# Tuning a minibinder against a Candida cell wall protein

An aspartate sits on a short loop between two strands, a charged landmark in a site rich in hydrophobic side chains. It belongs to our target, the Hyphally-regulated cell wall protein N-terminal domain-containing protein from Candida.

Target sequence: MQLFQYISIIAFAAQTLAAKTRYQFFAKSEYDEINGHGLTFLPEGDAIDYFFVQNDGSTPASILTYNDEQQEFYFQVTPNLKLGLTKGGDILSLSLGTPLKADIGEDGIVTFDGSDKLHAVSHLHISNTGDNYAVIVGNFKGGFPFTIEAKEYTK

Starting minibinder, 88 residues: DKEREKEVRFILTILIQMLLKAIKRRDVNLMILVLESIVDYIKEVNMPVFDGTLKEFQAMAKDVEKKGPGVDFEKAYKKAQKLLKEVQ

Backbone model:
């Protein structure tokens, strides 16, 4: 009785898979220092190039757009200018460089080139960071290991 | 509305910070790209509170386009810092 409705819903959902969706990132970690904290960029000085785990979980996480056709996150600054989520020397960055190939799992966990491995690291000598953590993509001997949980922003 | 003005000021802050970085690096091509983005954005939002800001960035863009590497980067940097404070 509902079989035809399921087929129609599935076909409609397949047509919308290419839609661009907005997300906020939150750290998922066994470490209370960062668990549940949002990720943000800071439009101040040299910090503007990078994406941080907030030390203070009260600040709103930055809103990124995901293009599921290209599998890329970006921040649309203006209609004609966007900043791609990328890395510079293994540091998670928001810049004009080539964006990382990203996937969002069913559990909301983000992977970059098939890996969810990230480390929140303090004191990488990036000015104007406050007490926020820079993000190393991949393996690192220090900092707090974490994964990114992407939550859809529908405000 | 009030939420739109907050968003506009936030976007302008980002753009002007990008401009300051381009000036500091003396990257003329990036300066032109960001200045054009600022001018186009302010024109599109079309809010009277930013009319003076628009004129200042238009003048800066014209000067940078004309002089290229010969532009006075220190003067441009100080002007952009002033405009950032006015937008914030």
């Amino acid at each position: 009785m509902q079989l035809f409705q399921y087929i129609s819903i599935i076909a409609f959902a397949a047509q919308t898979l290419a839609a661009k969706t907005r997300y906020q990132f939150f750290a998922k970690s066994e470490y209370d220092e960062i668990n549940g904290h949002g990720l943000t960029f800071l439009p101040e000085g040299d910090a503007i190039d990078y994406f941080f785990v907030q030390n203070d979980g009260s600040t709103p996480a930055s809103i990124l757009t995901y293009n599921d056709e290209q599998q890329e996150f970006y921040f649309q600054v203006t209609p004609n200018l966007k900043l791609g989520l990328t890395k510079g020397g293994d540091i998670l960055s928001l810049s004009l460089g080539t964006p990382l190939k990203a996937d969002i799992g069913e559990d909301g966990i983000v992977t970059f080139d098939g890996s969810d491995k990230l480390h929140a690291v303090s004191h990488l000598h990036i000015s104007n960071t406050g007490d926020n953590y820079a993000v190393i993509v991949g393996n690192f001997k220090g900092g707090f290991p974490f994964t990114i949980e992407a939550k859809e922003y529908t405000k | 509305d009030k939420e739109r003005e907050k968003e506009v000021r936030f976007i302008l802050t980002i753009l002007i910070q990008m401009l300051l970085k381009a000036i500091k690096r003396r990257d003329v091509n990036l300066m032109i790209l960001v200045l054009e983005s600022i001018v186009d954005y302010i024109k599109e939002v079309n809010m009277p509170v930013f009319d003076g800001t628009l004129k200042e960035f238009q003048a800066m863009a014209k000067d940078v386009e004309k002089k290229g590497p010969g532009v006075d980067f220190e003067k441009a940097y100080k002007k952009a810092q002033k405009l950032l404070k006015e937008v914030q």

That aspartate is the target's D46, and the strands of the site carry F41, P43, F75, V77, L81 and L83. The binder faces them with helices 1 and 2. All structures and binding changes here are computed, not measured. Each candidate is made from the best design so far and compared with it.

## Q17G

Problem: Does Q17G impair binding to the target?

Solution: No, it improves predicted binding and is kept. On helix 1, Q17 hydrogen-bonds to the backbone of the target's G45 and rests against I48, whereas glycine only grazes G45. The binder shifts, bringing its T13 onto target P43 and its L84 onto G45, while its K21 loses a salt bridge to target D49. Removing the side chain may let the helix settle more favorably.

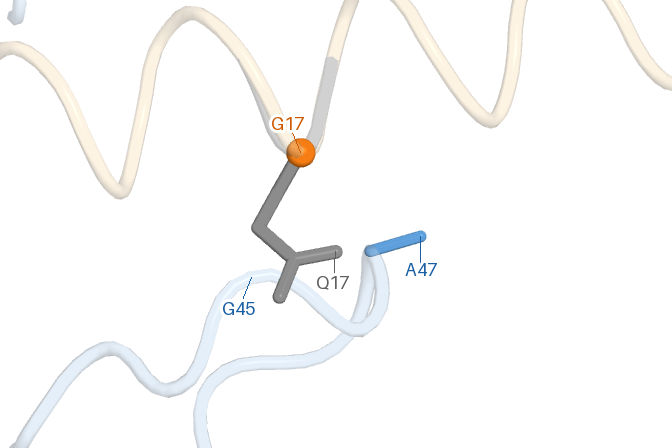
Q17G near target G45 and A47, with the old binder laid onto the new pose; the old side chain is gray, the new residue orange and the target's residues blue. Dashes in these pictures mark polar contacts in a single prediction; the text goes by what most predictions agree on, which may be fewer bonds.

## G17S and L30Y

Problem: Are G17S and L30Y together a help, a hindrance, or neither?

Solution: A hindrance, by prediction. S17 reaches the target's I48, and Y30 on helix 2 lies against target L96 as leucine does. The pose shifts and the K21 salt bridge returns, but binder I11, I14 and L84 lose contact with target F75, P43 and G45, respectively. Those losses may explain the result, though neither mutation can be blamed alone.

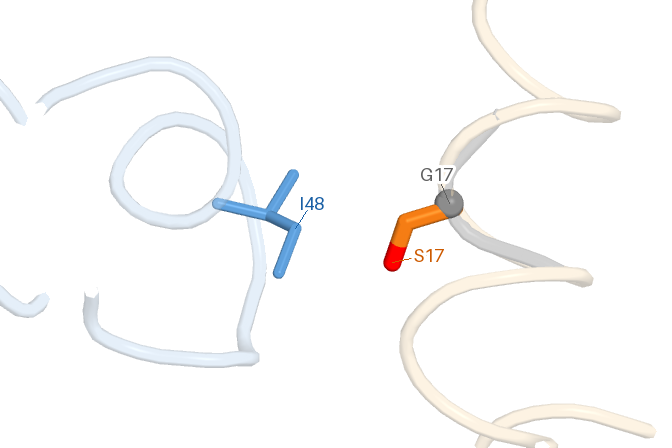
G17S beside target I48, with the old binder laid onto the new pose.

## F10Y and V34T

Problem: After F10Y and V34T, does binding go down?

Solution: Yes, predicted binding goes down. Beforehand, binder F10 covers the target's F41 and P43, and V34 on helix 2 meets target L81. Both mutations put a hydroxyl at a hydrophobic contact, a plausible cost, but the candidate cannot be placed reliably enough to check.

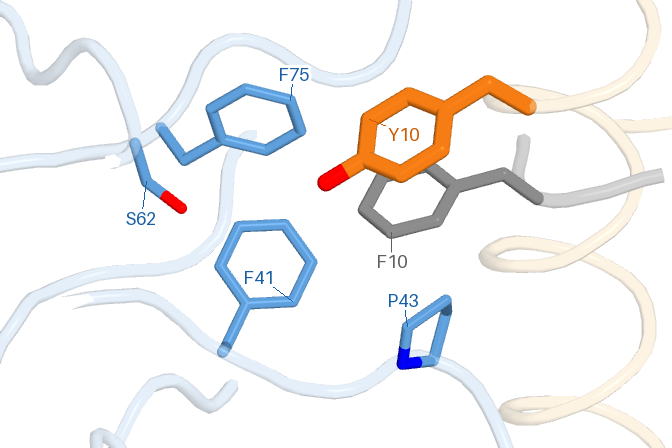
F10Y with target F41, P43, S62 and F75.

## L15E

Problem: Does L15E weaken binding?

Solution: Yes, modelled binding is impaired. L15 on helix 1 sits against the target's V77 and T78. Glutamate keeps V77 and trades T78 for L81, while binder S37 gains a hydrogen bond to T78. That bond probably cannot repay the cost of holding a charge between hydrophobic side chains.

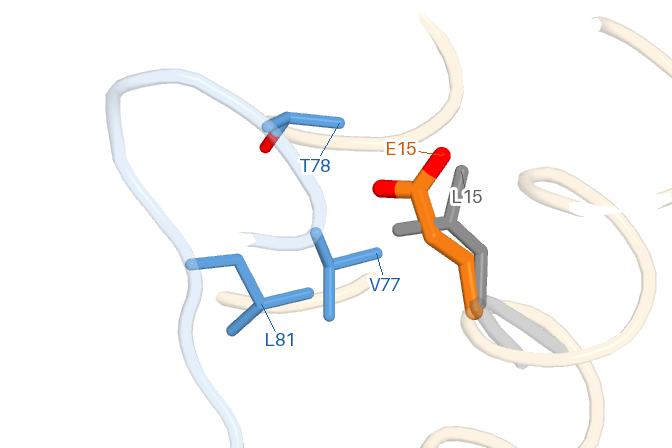
L15E with target V77, T78 and L81.

## I14F and L33T

Problem: What is your verdict on I14F with L33T: help, hindrance, or neither?

Solution: A large hindrance to predicted binding. I14 on helix 1 nestles among the target's F41, P43, F75, V77 and L83, and L33 on helix 2 touches target L81. The candidate has no dependable pose. Phenylalanine may be too bulky, or threonine too small and polar, but the effects cannot be separated.

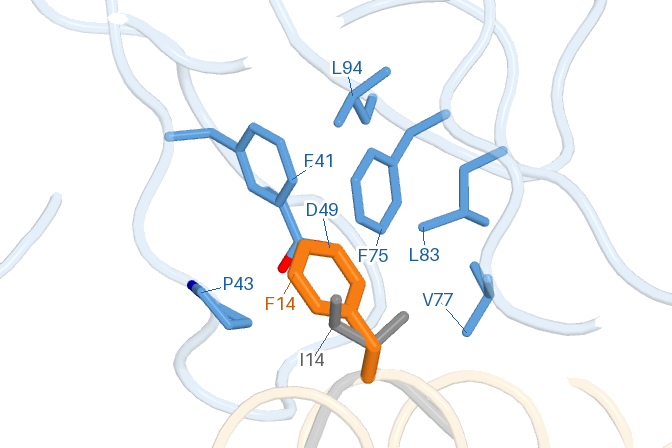
I14F laid onto the earlier pose, among target residues including F41, P43, F75, V77 and L83.

## V34W

Problem: Does binding drop after V34W?

Solution: Yes, it is predicted to drop. The binder's compact V34 leans on the target's L81, and with tryptophan there the binding arrangement becomes uncertain. The likely difficulty is fitting a large double ring into a space suited to valine.

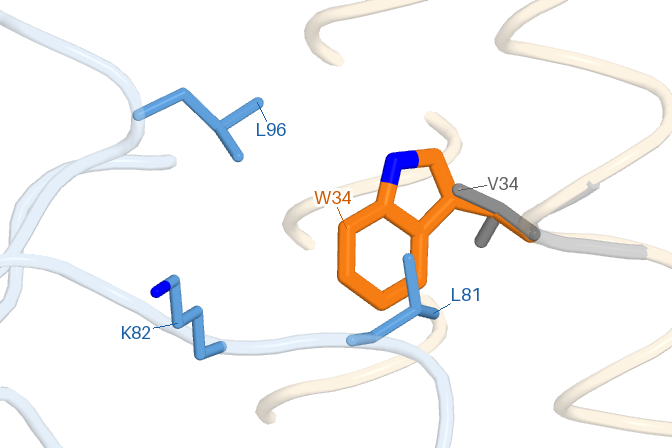
V34W laid onto the earlier pose, with target L81, K82 and L96.

## I14R

Problem: Does I14R impair binding?

Solution: Yes, computed binding is severely impaired. The binder's I14 occupies the hydrophobic patch around target F41, F75 and V77, and no trustworthy placement emerges with arginine. A long, charged side chain would probably crowd this patch and give up favorable contact with water.

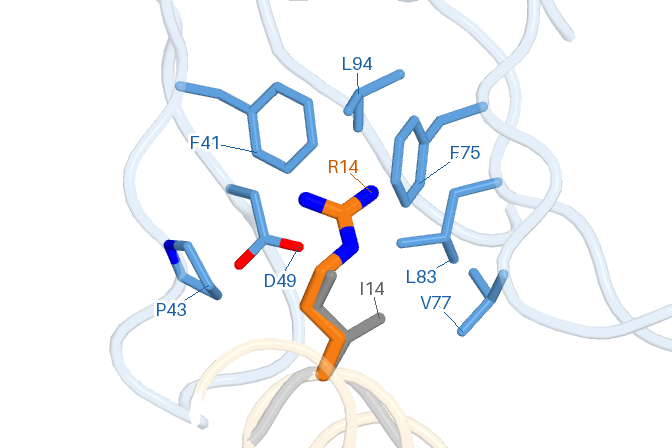
I14R laid onto the earlier pose, among target residues including F41, D49, F75 and V77.

## L15N

Problem: Would you call L15N a help, a hindrance, or neither?

Solution: A major hindrance in the prediction. Asparagine replaces the binder leucine that lies against target V77 and T78, and its own contacts cannot be established. Since glutamate also fares worse here, the position appears to need a hydrophobic side chain, and avoiding charge is not enough.

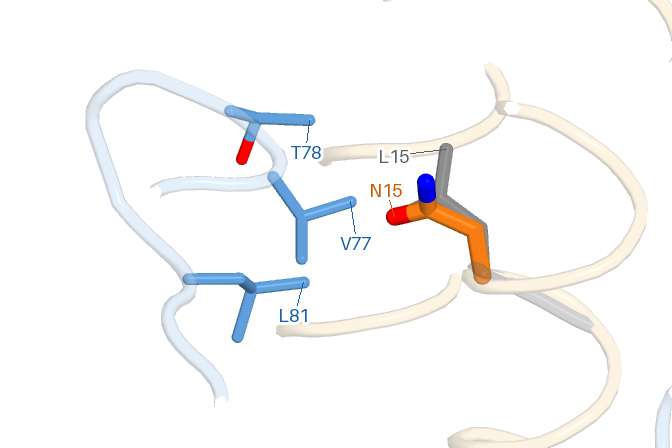
L15N laid onto the earlier pose, with target V77, T78 and L81.

## S37D

Problem: After S37D, does binding go down?

Solution: No, predicted binding goes up instead, and D37 is carried forward. Serine on helix 2 contacts only the target's L81. Aspartate retains that contact, reaches target T78 and N80, and hydrogen-bonds to both. Its carboxylate seems well matched to this polar edge of the site.

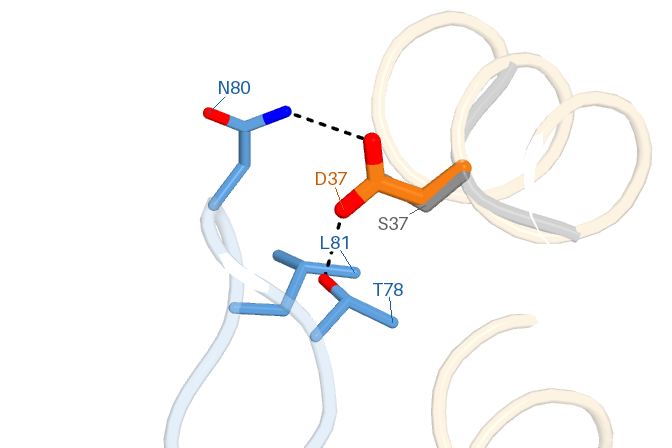
S37D with target T78, N80 and L81.

## G17D

Problem: Does G17D impair binding?

Solution: Yes, predicted binding suffers greatly, so glycine stays. Binder G17 just brushes the target's G45 and D46, and the aspartate candidate finds no convincing pose. In this version of the binder, there may be no comfortable way to seat a carboxylate near the target's acidic D46 and D49.

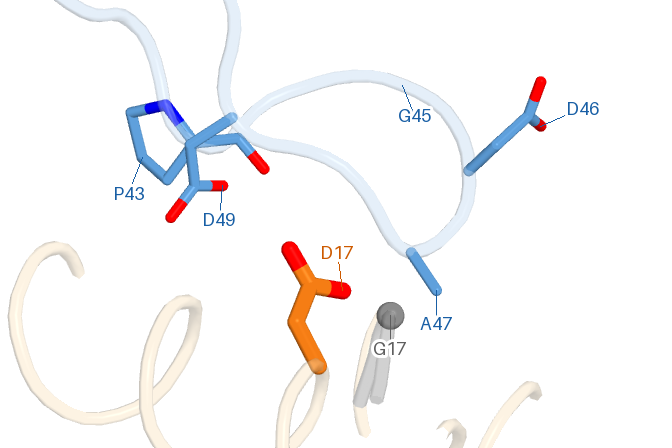
G17D with target P43, G45, D46, A47 and D49.

## K21Y

Problem: Is K21Y a help, a hindrance, or neither?

Solution: A help to modelled binding, so Y21 joins the best design so far. K21 on helix 1, without its original salt bridge, lies against the target's A47 and L96. Tyrosine meets the same residues, and its ring probably suits these nonpolar partners better than a charged lysine does.

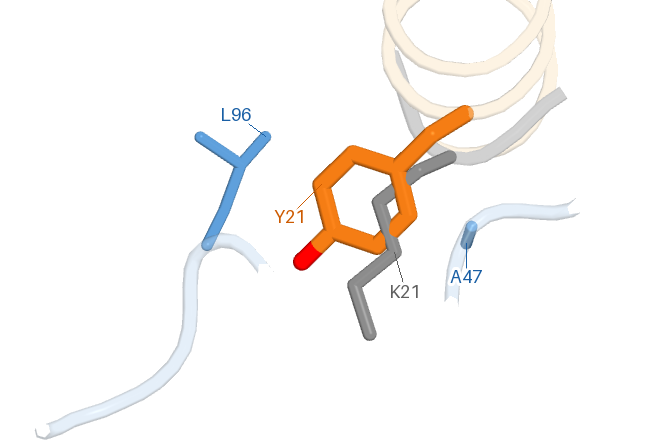
K21Y with target A47 and L96.

## R4I and F10Q

Problem: Does binding fall after R4I and F10Q?

Solution: Yes, it is expected to fall. On helix 1, R4 has no lasting partner, while I4 finds the target's F4. However, binder F10 packs against target F41, P43 and F75, and glutamine merely skims L42 and P43. Losing the ring plausibly outweighs the new contact, although neither mutation is tested alone.

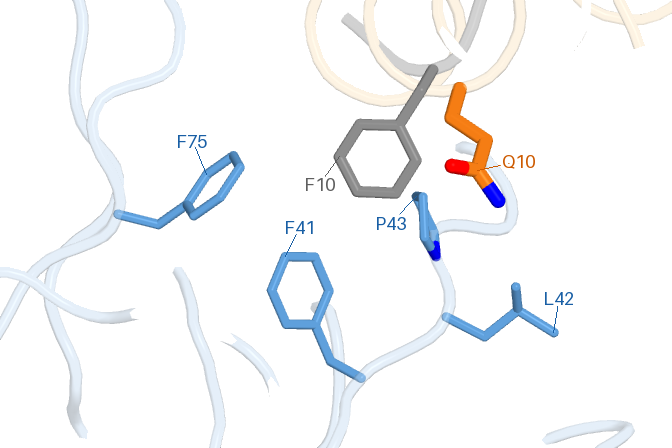
F10Q with target F41, L42, P43 and F75.

## E36K

Problem: Does E36K impair binding?

Solution: No, predicted binding is left about the same, and the mutation is not adopted here. Neither glutamate nor lysine at this helix 2 position makes stable contact with the target, which may be why reversing the charge matters so little.

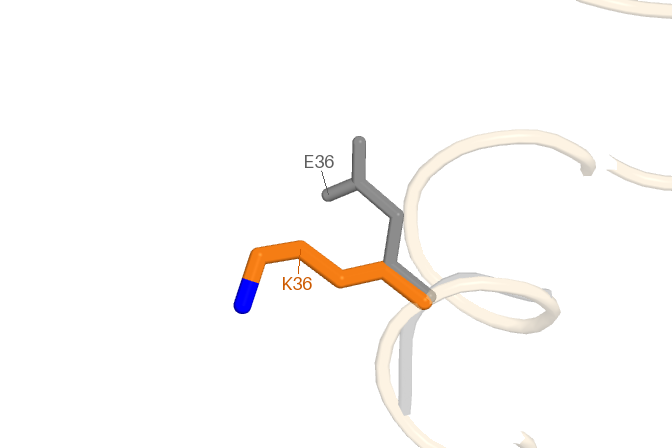
E36K, with no target residue close enough to draw.

## G17D and M18I

Problem: How would you judge G17D with M18I: help, hindrance, or neither?

Solution: A help to predicted binding, and both are kept. Where glycine hardly meets the target, D17 rests on G45 and hydrogen-bonds to the backbone of D46 and A47, despite the like charge of nearby D49. Next along helix 1, I18 keeps methionine's contacts with target L81 and L83 and exchanges L96 for A47.

The pose shifts, so binder Y21 reaches target D46 and binder K24 forms a salt bridge with it. Meanwhile, binder F10, T13 and I14 let go of target F75, E44 and F41, respectively. G17D alone fares badly in an earlier design, so its value seems to depend on its neighbors: I18, the Y21 acquired since, or both may allow the fit.

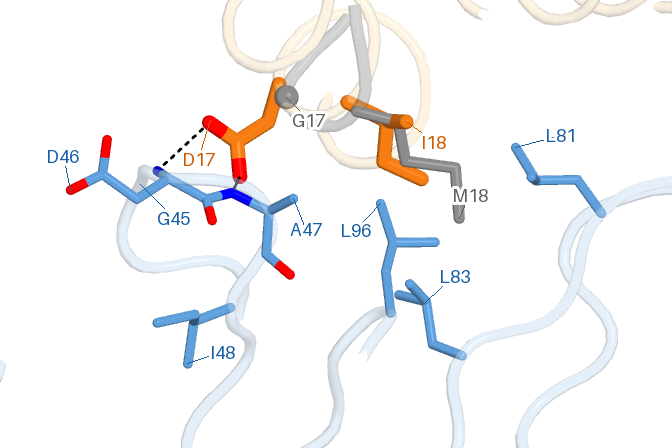
M18I and G17D with target G45, D46, A47, I48, L81, L83 and L96.

## I11W and Y21G

Problem: After I11W and Y21G, does binding decline?

Solution: Yes, computed binding declines. On helix 1, W11 adds target V77 to isoleucine's contact with F75, but G21 scarcely reaches target D46, A47 and L96, which tyrosine covers. As the binder moves, its D17 and I18 gain contacts, while its F10 leaves target F41 and both F10 and T13 leave P43. The lost packing seems to dominate, whichever mutation drives the shift.

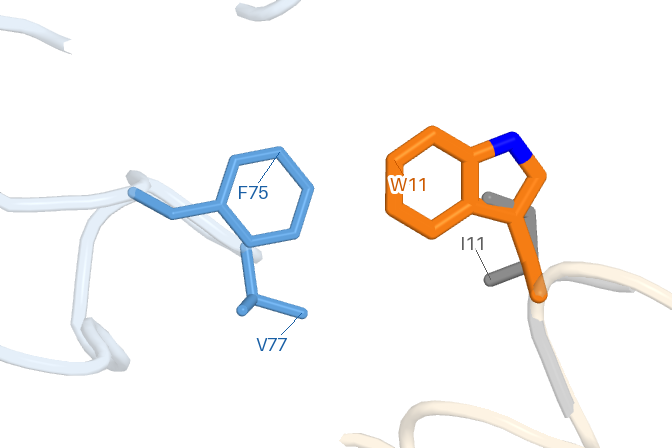
I11W with target F75 and V77, the old binder laid onto the new pose.

## L30F and E36K

Problem: Do L30F and E36K impair binding?

Solution: No, they improve predicted binding, and both are carried forward. On helix 2, L30 only brushes the target's L96, whereas phenylalanine settles against both L81 and L96. Binder position 36 still has no steady partner. Because E36K alone changes little in an earlier design, the added ring is the likelier source of the gain.

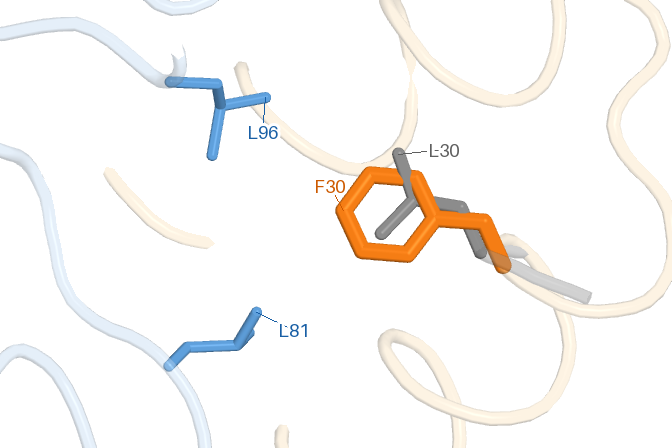
L30F with target L81 and L96.

## D17N

Problem: Is D17N a help, a hindrance, or neither?

Solution: A hindrance to predicted binding, so the binder keeps D17. Asparagine loses the hydrogen bonds to the backbone of target D46 and A47 and makes only glancing contact with P43, G45, D46 and A47. In this pose, a carboxylate's ability to accept bonds from backbone NH groups apparently outweighs repulsion from target D49.

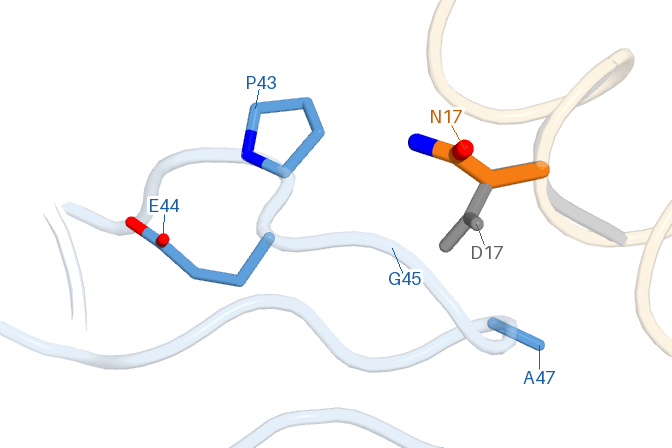
D17N with target P43, E44, G45 and A47, the old binder laid onto the new pose.

## The resulting design

The best design overall carries Q17D, M18I, K21Y, L30F, E36K and S37D. It is predicted to bind far better than the starting design, and its interface is modelled with confidence.

Final sequence: DKEREKEVRFILTILIDILLYAIKRRDVNFMILVLKDIVDYIKEVNMPVFDGTLKEFQAMAKDVEKKGPGVDFEKAYKKAQKLLKEVQ

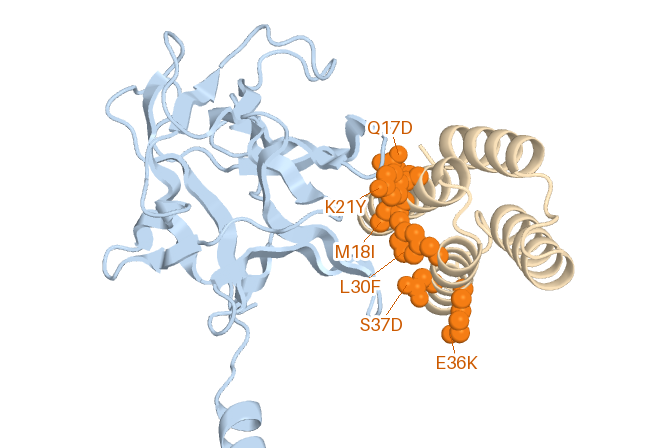
The whole final complex, with the target pale blue, the binder pale orange and the side chains that differ from the start as orange spheres.

## What this target wants from a binder

The predictions favor a hydrophobic center of well-sized side chains. On binder helix 1, F10 covers target F41 and P43, while aliphatic I11, I14, L15 and I18 spread across target P43, F75, V77 and L83. On helix 2, compact V34 meets target L81. Aromatic rings are favored at binder positions 21 and 30, both against target L96.

At the loops, the predictions favor precisely placed polar groups: binder D37 for target T78 and N80, and binder D17 for the backbone of target D46 and A47, accompanied by a salt bridge from binder K24 to D46. D17 is favored only in designs that also carry I18 and Y21; without them, glycine fares better.

The predictions argue against arginine at binder position 14, polar or charged side chains at 15, and tryptophan at 34. Less certainly, because the evidence comes from paired mutations, they also discourage removing the rings at 10 and 21.